A tyrosine on a loop marks one edge of the binding site on this target, a MmcQ/YjbR family DNA-binding protein from Bacillales. The binder is a helical minibinder of 63 residues.

Target sequence: MVHEQISSIESLKMVAAVRELAMRLPEVTEQVDAFGHTSFRVNDKPFVILGEGGTEGPSFSVKVLKTTQEILLAQEHFYKTPYIGHHGWVSILDKNVTSYDEIEDYIREGYMCAAPKRLVKQLQHLP

Starting binder: SLMTFDELIAEMGKAETEAEVVRAHDRIIAENGARMSDDQKEEAAIKLFIFVERAKRKQAAAQ

Backbone model:
């Protein structure tokens, strides 16, 4: 029996951290579909996807502004999310995440991209 | 009769290989795209991404 214990541990930490950060934002819901895939949504629009991973392990994916996407894709560990990158999605493997403060920034930007205008306006007026 | 969006996604999820998932997605868009919203098309693309990852994992595990 082959166990992927290290990958599993990293994935559990990532899911817990992302859930805590995303669920602080107004009207965010967590969806776990019938296949076990987790996304975080506002107004039923996804802005974060936690991937099972292909052959390289689990990933964190977020929808960001195109200008942010260009900046992130210039960095070593971020890559254009397959099939949805043209919608502004970028990915990083969980094992390559070194800063949850940085991840929080991307989660907030993804939320602002997905949220209805009233929620965006509400957050922009907070300090 | 016409399949619901959820039924279309379920059919895509039956594919075993990356190539089969891509073909299933492209057929869904070709046959149903005119009646799908932009949000549904993006959701279908998200499922394409996820199901391709799963197919690659299954293929790697079989080797």
């Amino acid at each position: 029996m082959v166990h992927e214990q290290i990958s599993s541990i990293e994935s559990l930490k990532m899911v817990a951290a992302v859930r805590e950060l995303a669920m602080r934002l107004p009207e965010v819901t967590e969806q776990v579909d019938a296949f076990g895939h987790t996304s975080f949504r506002v107004n039923d629009k996804p802005f974060v996807i936690l991937g099972e991973g292909g052959t390289e392990g689990p990933s964190f994916s977020v929808k960001v502004l195109k200008t942010t996407q260009e900046i992130l894709l210039a960095q070593e560990h971020f890559y254009k999310t397959p099939y949805i990158g043209h919608h502004g999605w970028v990915s990083i493997l969980d094992k390559n995440v070194t800063s949850y403060d940085e991840i929080e920034d991307y989660i907030r930007e993804g939320y602002m991209c997905a949220a209805p205008k009233r929620l965006v306006k509400q957050l922009q007026h907070l300090p | 009769s016409l399949m619901t969006f959820d039924e279309l996604i379920a059919e895509m999820g039956k594919a075993e290989t990356e190539a089969e998932v891509v073909r299933a997605h492209d057929r869904i868009i070709a046959e149903n795209g005119a009646r799908m919203s932009d949000d549904q098309k993006e959701e279908a693309a998200i499922k394409l991404f996820i199901f391709v990852e799963r197919a690659k994992r299954k293929q790697a595990a079989a080797q």

All structures here are predicted, and every change in binding is computed from them rather than measured.

The starting binder works mainly through helix 3. Its Leu48, Phe49 and Val52 gather around that tyrosine, target Tyr83, while its Ile46 rests on target Pro46, Ile49 and Ile84. Binder Glu42, Glu43, Lys47 and Arg57 form salt bridges with target Lys63, Arg41, Asp33 and Glu52, respectively. Every mutation is in the binder, and each mutant is built on and compared with the baseline, the best design so far.

Ala45 to Phe, in helix 3, is predicted to destabilize the complex. The alanine only grazes target Tyr83 and Ile84, and the mutant cannot be placed reliably. There may be too little room beside this loop for a ring.

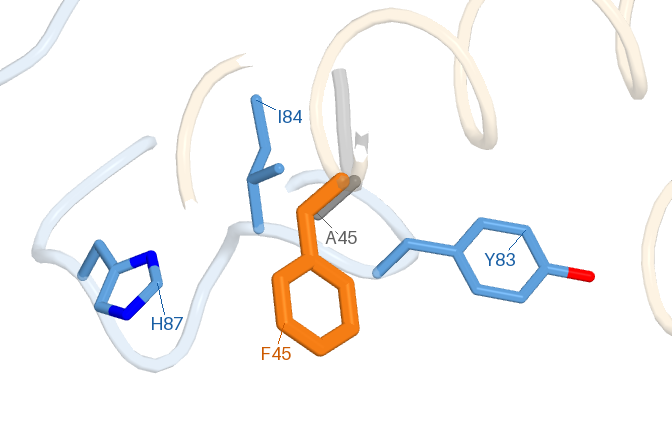
Ala45 to Phe near target Tyr83, Ile84 and His87, with the old side chain gray, the new one orange and target residues blue. In every panel, a dashed line is a polar contact in that particular model; the discussion ignores those that don't recur across predictions.

Ile50 to Asn with Glu53 to His is predicted to destabilize the complex severely. In the baseline, Ile50 lies against target His37 and Glu53 hydrogen-bonds to the backbone of target Gly53. The mutant has no dependable binding mode. Losing a hydrophobic side chain mid-interface is a plausible cost, but the two effects cannot be separated.

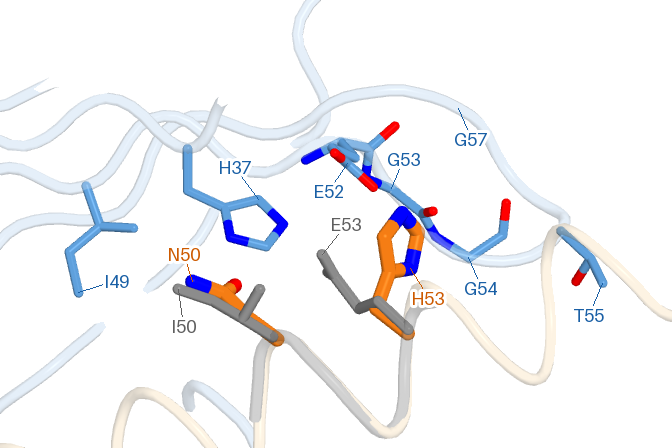
Ile50 to Asn and Glu53 to His, laid onto the earlier design's pose, near target His37, Ile49 and Gly53.

Arg57 to Ser is predicted to stabilize the complex and becomes the baseline. The arginine pairs with target Glu52 and lies along target Gly53 and Gly54, whereas the serine just brushes Gly54. The contacts do not explain the gain, though an exposed salt bridge may repay little of the cost of holding a long side chain still.

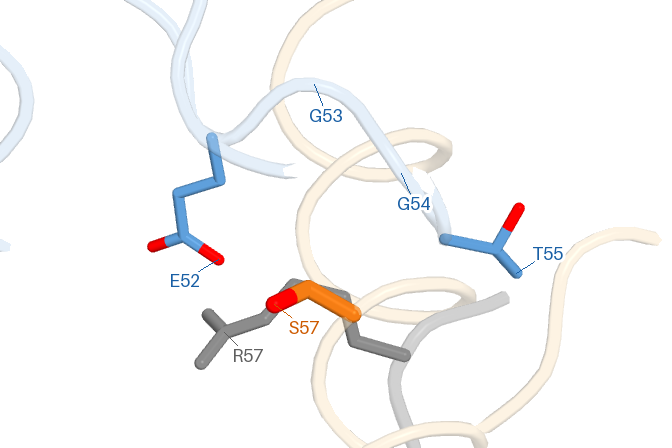
Arg57 to Ser beside target Glu52, Gly53, Gly54 and Thr55.

Together, Glu53 to Gln and Ala62 to Gln are predicted to destabilize the complex. Glu53 sits against target Gly53, while the glutamine only skims target His37, Gly51 and Glu52. Binder Phe49 and Lys58 gain packing, evidently not enough to compensate. Position 62 has no lasting contact in either form, so position 53 is the likelier cause.

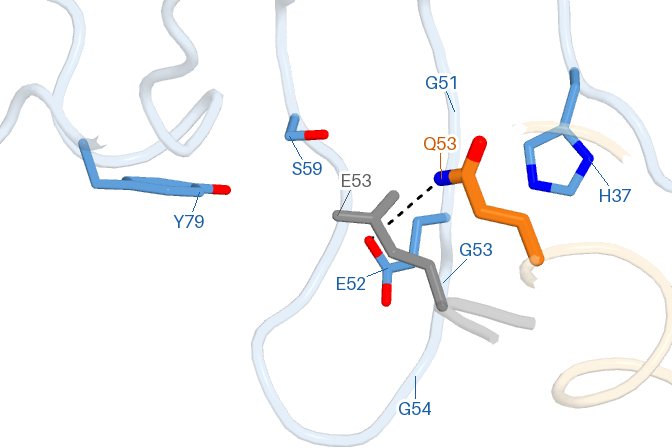
Glu53 to Gln among target His37, Gly51, Glu52 and Gly53.

Phe49 to Trp is predicted to stabilize the complex, and it is carried forward. The phenylalanine covers target Thr81, Pro82 and Tyr83. The tryptophan keeps these and also reaches target Ile49 and Ile84, and binder Asp39 settles against target Lys45. The larger ring probably buries more nonpolar surface by spanning the loop and the neighboring strand.

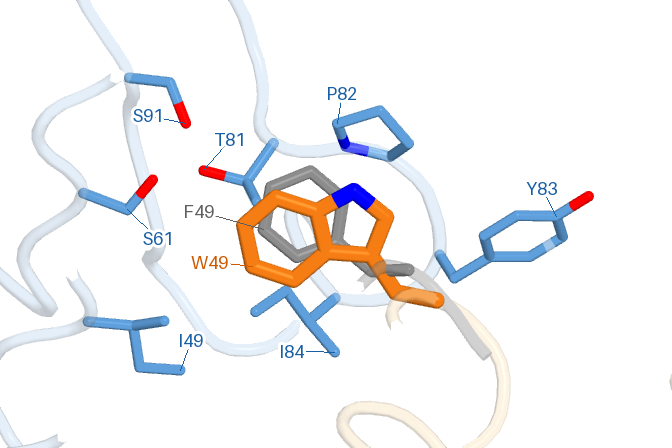
Phe49 to Trp with target Ile49, Thr81, Pro82, Tyr83 and Ile84.

Combining Ile46 to Gln with Val52 to Leu is predicted to destabilize the complex greatly. Baseline Ile46 contacts target Pro46, Ile49 and Ile84, and Val52 leans on target Tyr83. No trustworthy arrangement emerges for the mutant. An amide seems ill suited to that nonpolar patch, although the bulkier leucine could also contribute.

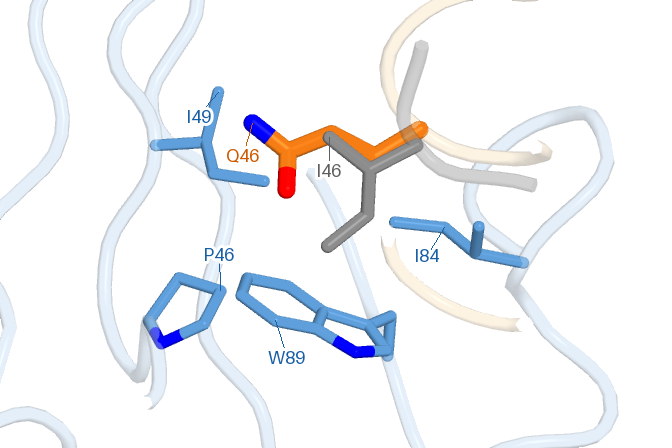
Ile46 to Gln facing target Pro46, Ile49, Ile84 and Trp89.

Glu43 to Asp is predicted to destabilize the complex sharply. Both acids form a salt bridge with target Arg41, and the mutant even loses a close like-charge approach between binder Lys47 and that arginine. The contacts leave the result unexplained; perhaps the shorter acid keeps its bridge only by pulling the helix out of position.

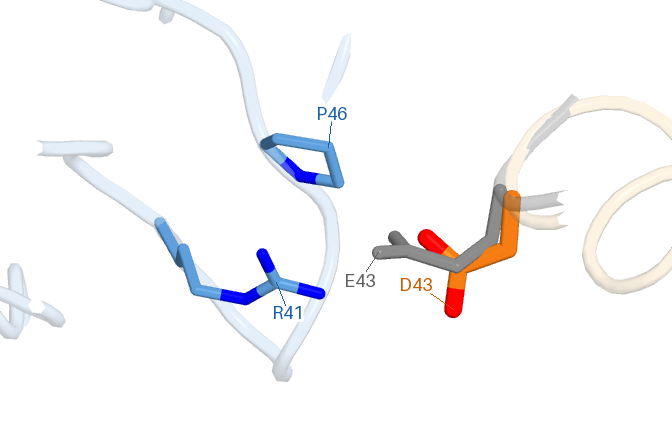
Glu43 to Asp next to target Arg41 and Pro46.

With Glu53 to Arg, the predicted destabilization is large. The glutamate makes only glancing contact with target Gly54 in this baseline. The arginine hydrogen-bonds to target His37 and the backbone of target Glu52, and lies on target Gly53. These added contacts do not account for the loss, which may reflect the bulk or the reversed charge.

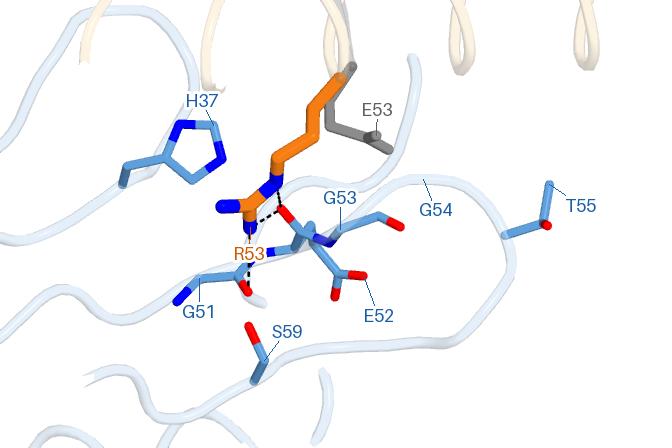
Glu53 to Arg near target His37, Glu52, Gly53 and Gly54.

Ile46 to Asp is predicted to destabilize the complex severely. The isoleucine's fit against target Pro46, Ile49 and Ile84 gives way to an uncertain placement of the binder. This mutation stands alone, so position 46 is responsible, most likely because a carboxylate must shed its water to enter a nonpolar patch.

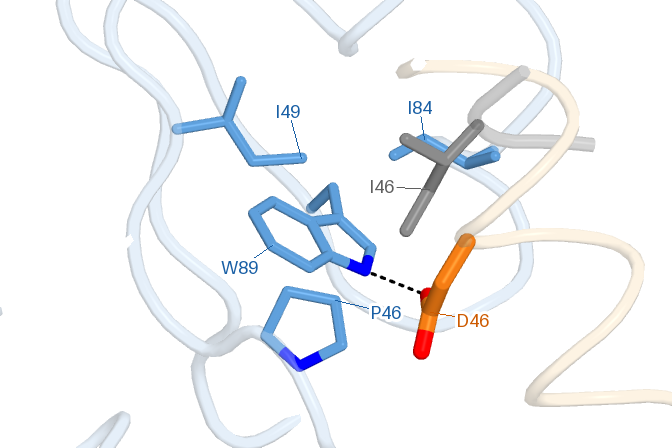
Ile46 to Asp facing target Pro46, Ile49, Ile84 and Trp89.

The mutant carrying Glu42 to Lys and Ile46 to Val is predicted to destabilize the complex strongly. The lysine stays against target His87 but loses the salt bridge to target Lys63 and the hydrogen bond to target Trp89. The valine keeps target Ile49 and Ile84 but no longer reaches target Pro46. Repulsion from Lys63 and thinner packing could both contribute.

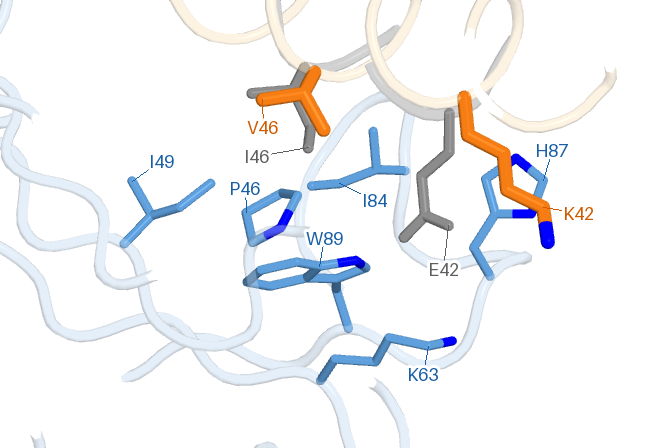
Glu42 to Lys and Ile46 to Val with target Pro46, Ile49, Lys63, Ile84, His87 and Trp89.

Trp49 to Thr plus Glu53 to His is predicted to destabilize the complex by a wide margin. The tryptophan spans target Ile49 and the Tyr83 loop, while Glu53 hardly meets target Gly54. The mutant's position is too uncertain to read contacts from. Removing the large ring is the obvious suspect, but the histidine may share the blame.

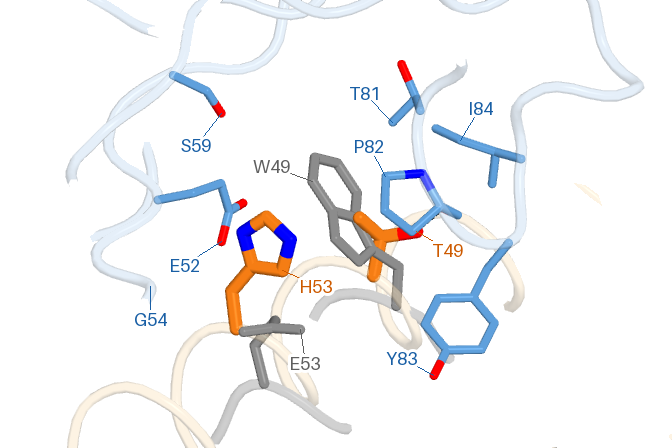
Trp49 to Thr and Glu53 to His near target Gly54, Thr81, Pro82, Tyr83 and Ile84.

Glu18 to Phe, in helix 2, paired with Glu53 to Ser, is predicted to destabilize the complex greatly. Either side chain at position 18 only grazes target Tyr83. The serine touches and hydrogen-bonds to target Glu52, which binder Trp49 now also meets. Nothing in these contacts explains the drop or assigns it to one mutation.

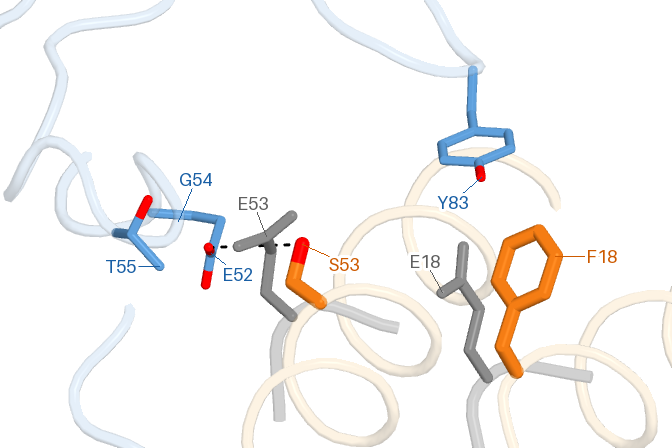
Glu18 to Phe and Glu53 to Ser with target Glu52, Gly54, Thr55 and Tyr83.

For Glu43 to Asp with Ile46 to Leu, the prediction is a strongly destabilized complex. The leucine keeps the isoleucine's partners, but the aspartate loses target Arg41, and binder Phe51 comes off target Phe35. Since Asp43 is very costly alone, this mutant says little about leucine at position 46.

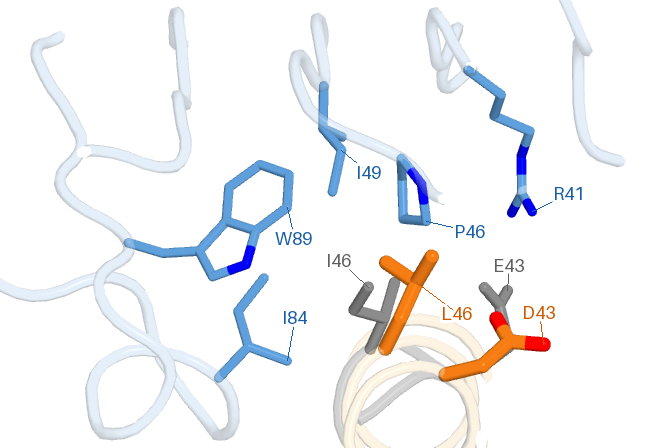
Glu43 to Asp and Ile46 to Leu near target Arg41, Pro46, Ile49 and Ile84.

Ile50 to Leu with Lys58 to Arg is predicted to stabilize the complex, and both enter the baseline. The leucine retains target His37 and adds target Ile49. Binder Lys47 regains its bridge to target Asp33 and binder Glu53 settles on target Gly54, while packing is lost between binder Asp39 and target Lys45 and between binder Ile46 and target Pro46. Position 58 has no persistent contact before or after, so a better fit of leucine's branching is the likelier, though unproven, cause.

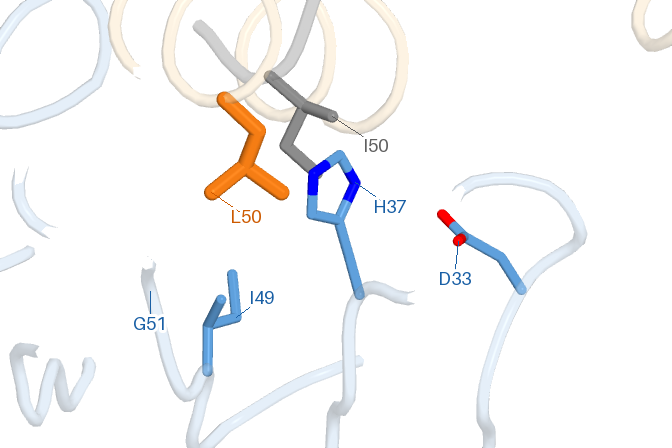
Ile50 to Leu among target Asp33, His37, Ile49 and Gly51.

Glu42 to Trp and Phe51 to Ala are together predicted to destabilize the complex sharply. The tryptophan lies against target His87 and Trp89, giving up the glutamate's salt bridge and hydrogen bond. The alanine still meets target Phe35 but loses target His37. Either added bulk at position 42 or the missing ring at 51 could be responsible.

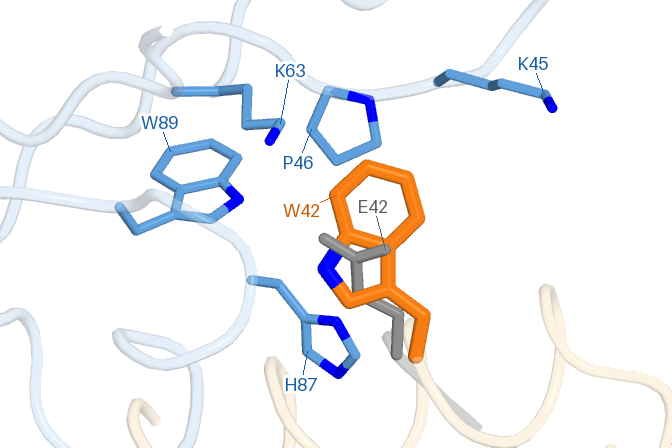
Glu42 to Trp beside target Lys63, His87 and Trp89.

Trp49 to Phe with Ser57 to Arg, restoring two starting residues, is predicted to destabilize the complex. The phenylalanine holds only target Thr81 and Pro82. Hydrogen bonds appear from binder Arg57 to the target Glu52 backbone, and from binder Arg54 to target His37 and the Phe35 backbone, but apparently do not compensate. This agrees with the separate gains from Trp49 and Ser57.

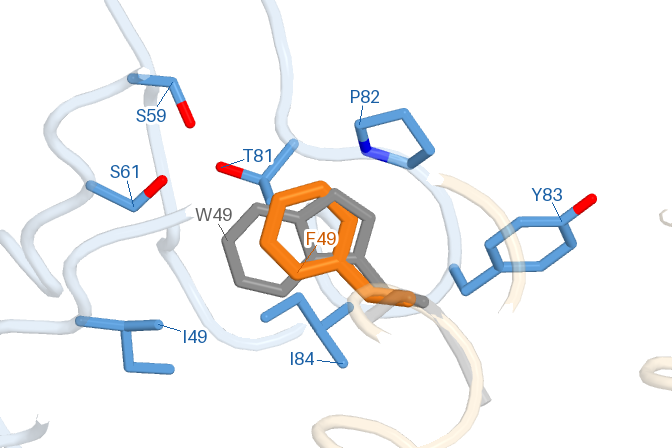
Trp49 to Phe with target Ile49, Thr81, Pro82, Tyr83 and Ile84.

Leu50 to Pro is predicted to destabilize the complex severely. The proline touches target Phe35 instead of target His37 and Ile49. Contacts shift along the helix, with binder Lys47 losing target Asp33 and binder Trp49 losing target Pro82. Proline cannot donate a backbone hydrogen bond, so it probably distorts helix 3.

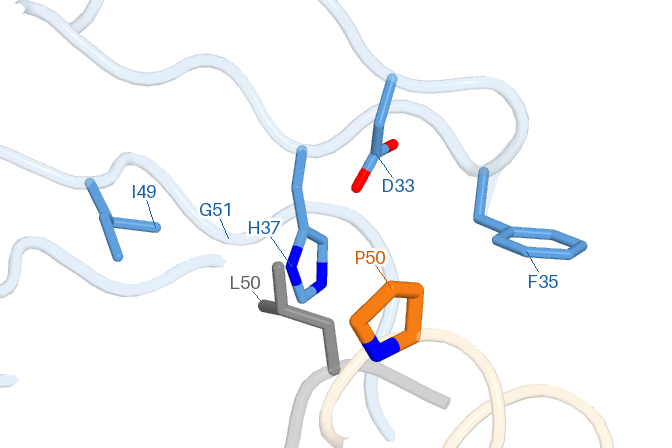
Leu50 to Pro near target Asp33, Phe35, His37 and Ile49.

Glu42 to Leu is predicted to leave stability essentially unchanged, and the baseline keeps the glutamate. The leucine gives up the polar links to target Lys63 and Trp89, stays on target His87 and picks up target Ile84. Nonpolar packing seems to make up for the lost bonds.

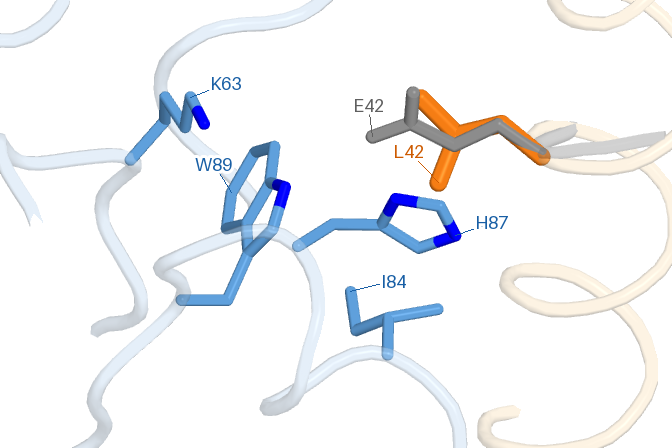
Glu42 to Leu among target Lys63, Ile84, His87 and Trp89.

Leu50 to Phe is predicted to destabilize the complex strongly. The ring meets the same target residues, His37 and Ile49, but binder Asp39 loses its salt bridge to target Lys45 and binder Glu53 leaves target Gly54. Losses on both sides of the mutation suggest that an oversized side chain props the helix away from the target.

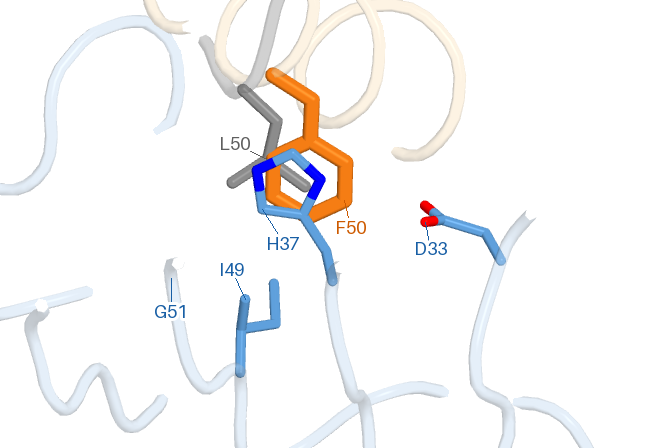
Leu50 to Phe beside target Asp33, His37, Ile49 and Gly51.

The best design overall carries Phe49 to Trp, Ile50 to Leu, Arg57 to Ser and Lys58 to Arg. It is predicted to form a far more stable complex than the starting binder, and its interface is modelled with confidence.

Final binder: SLMTFDELIAEMGKAETEAEVVRAHDRIIAENGARMSDDQKEEAAIKLWLFVERAKSRQAAAQ

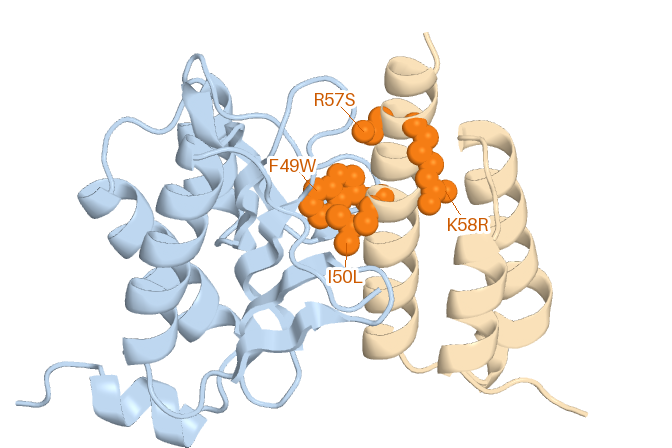
The whole final complex, with the target pale blue, the binder pale orange and side chains that differ from the start as orange spheres.

The predictions favor an unbroken helix with a closely fitted hydrophobic center at binder positions 46, 49 and 50. Position 49 does best with tryptophan, spanning target Ile49 and the Tyr83 loop. Position 46 suits isoleucine, against target Ile49 and Ile84, and fares very poorly with aspartate. Position 50 favors a medium aliphatic side chain, probably leucine, and rejects proline and phenylalanine. Around this center, binder Leu48 and Val52 flank target Tyr83, binder Phe51 covers target Phe35 and His37, and binder position 45 is better left small.

Toward the edges, the predictions favor the full length of glutamate at binder position 43, opposite target Arg41, and the best design also pairs its Asp39 and Lys47 with target Lys45 and Asp33. Binder position 42 accepts glutamate or leucine, and position 57 prefers serine to arginine beside the target's glycine loop. Binder Glu53 is best retained, since every mutant that replaces it does worse, although only arginine is tested alone. Extra hydrogen bonds or salt bridges at the rim are no assurance of better predicted binding, and should not come at the expense of the central packing.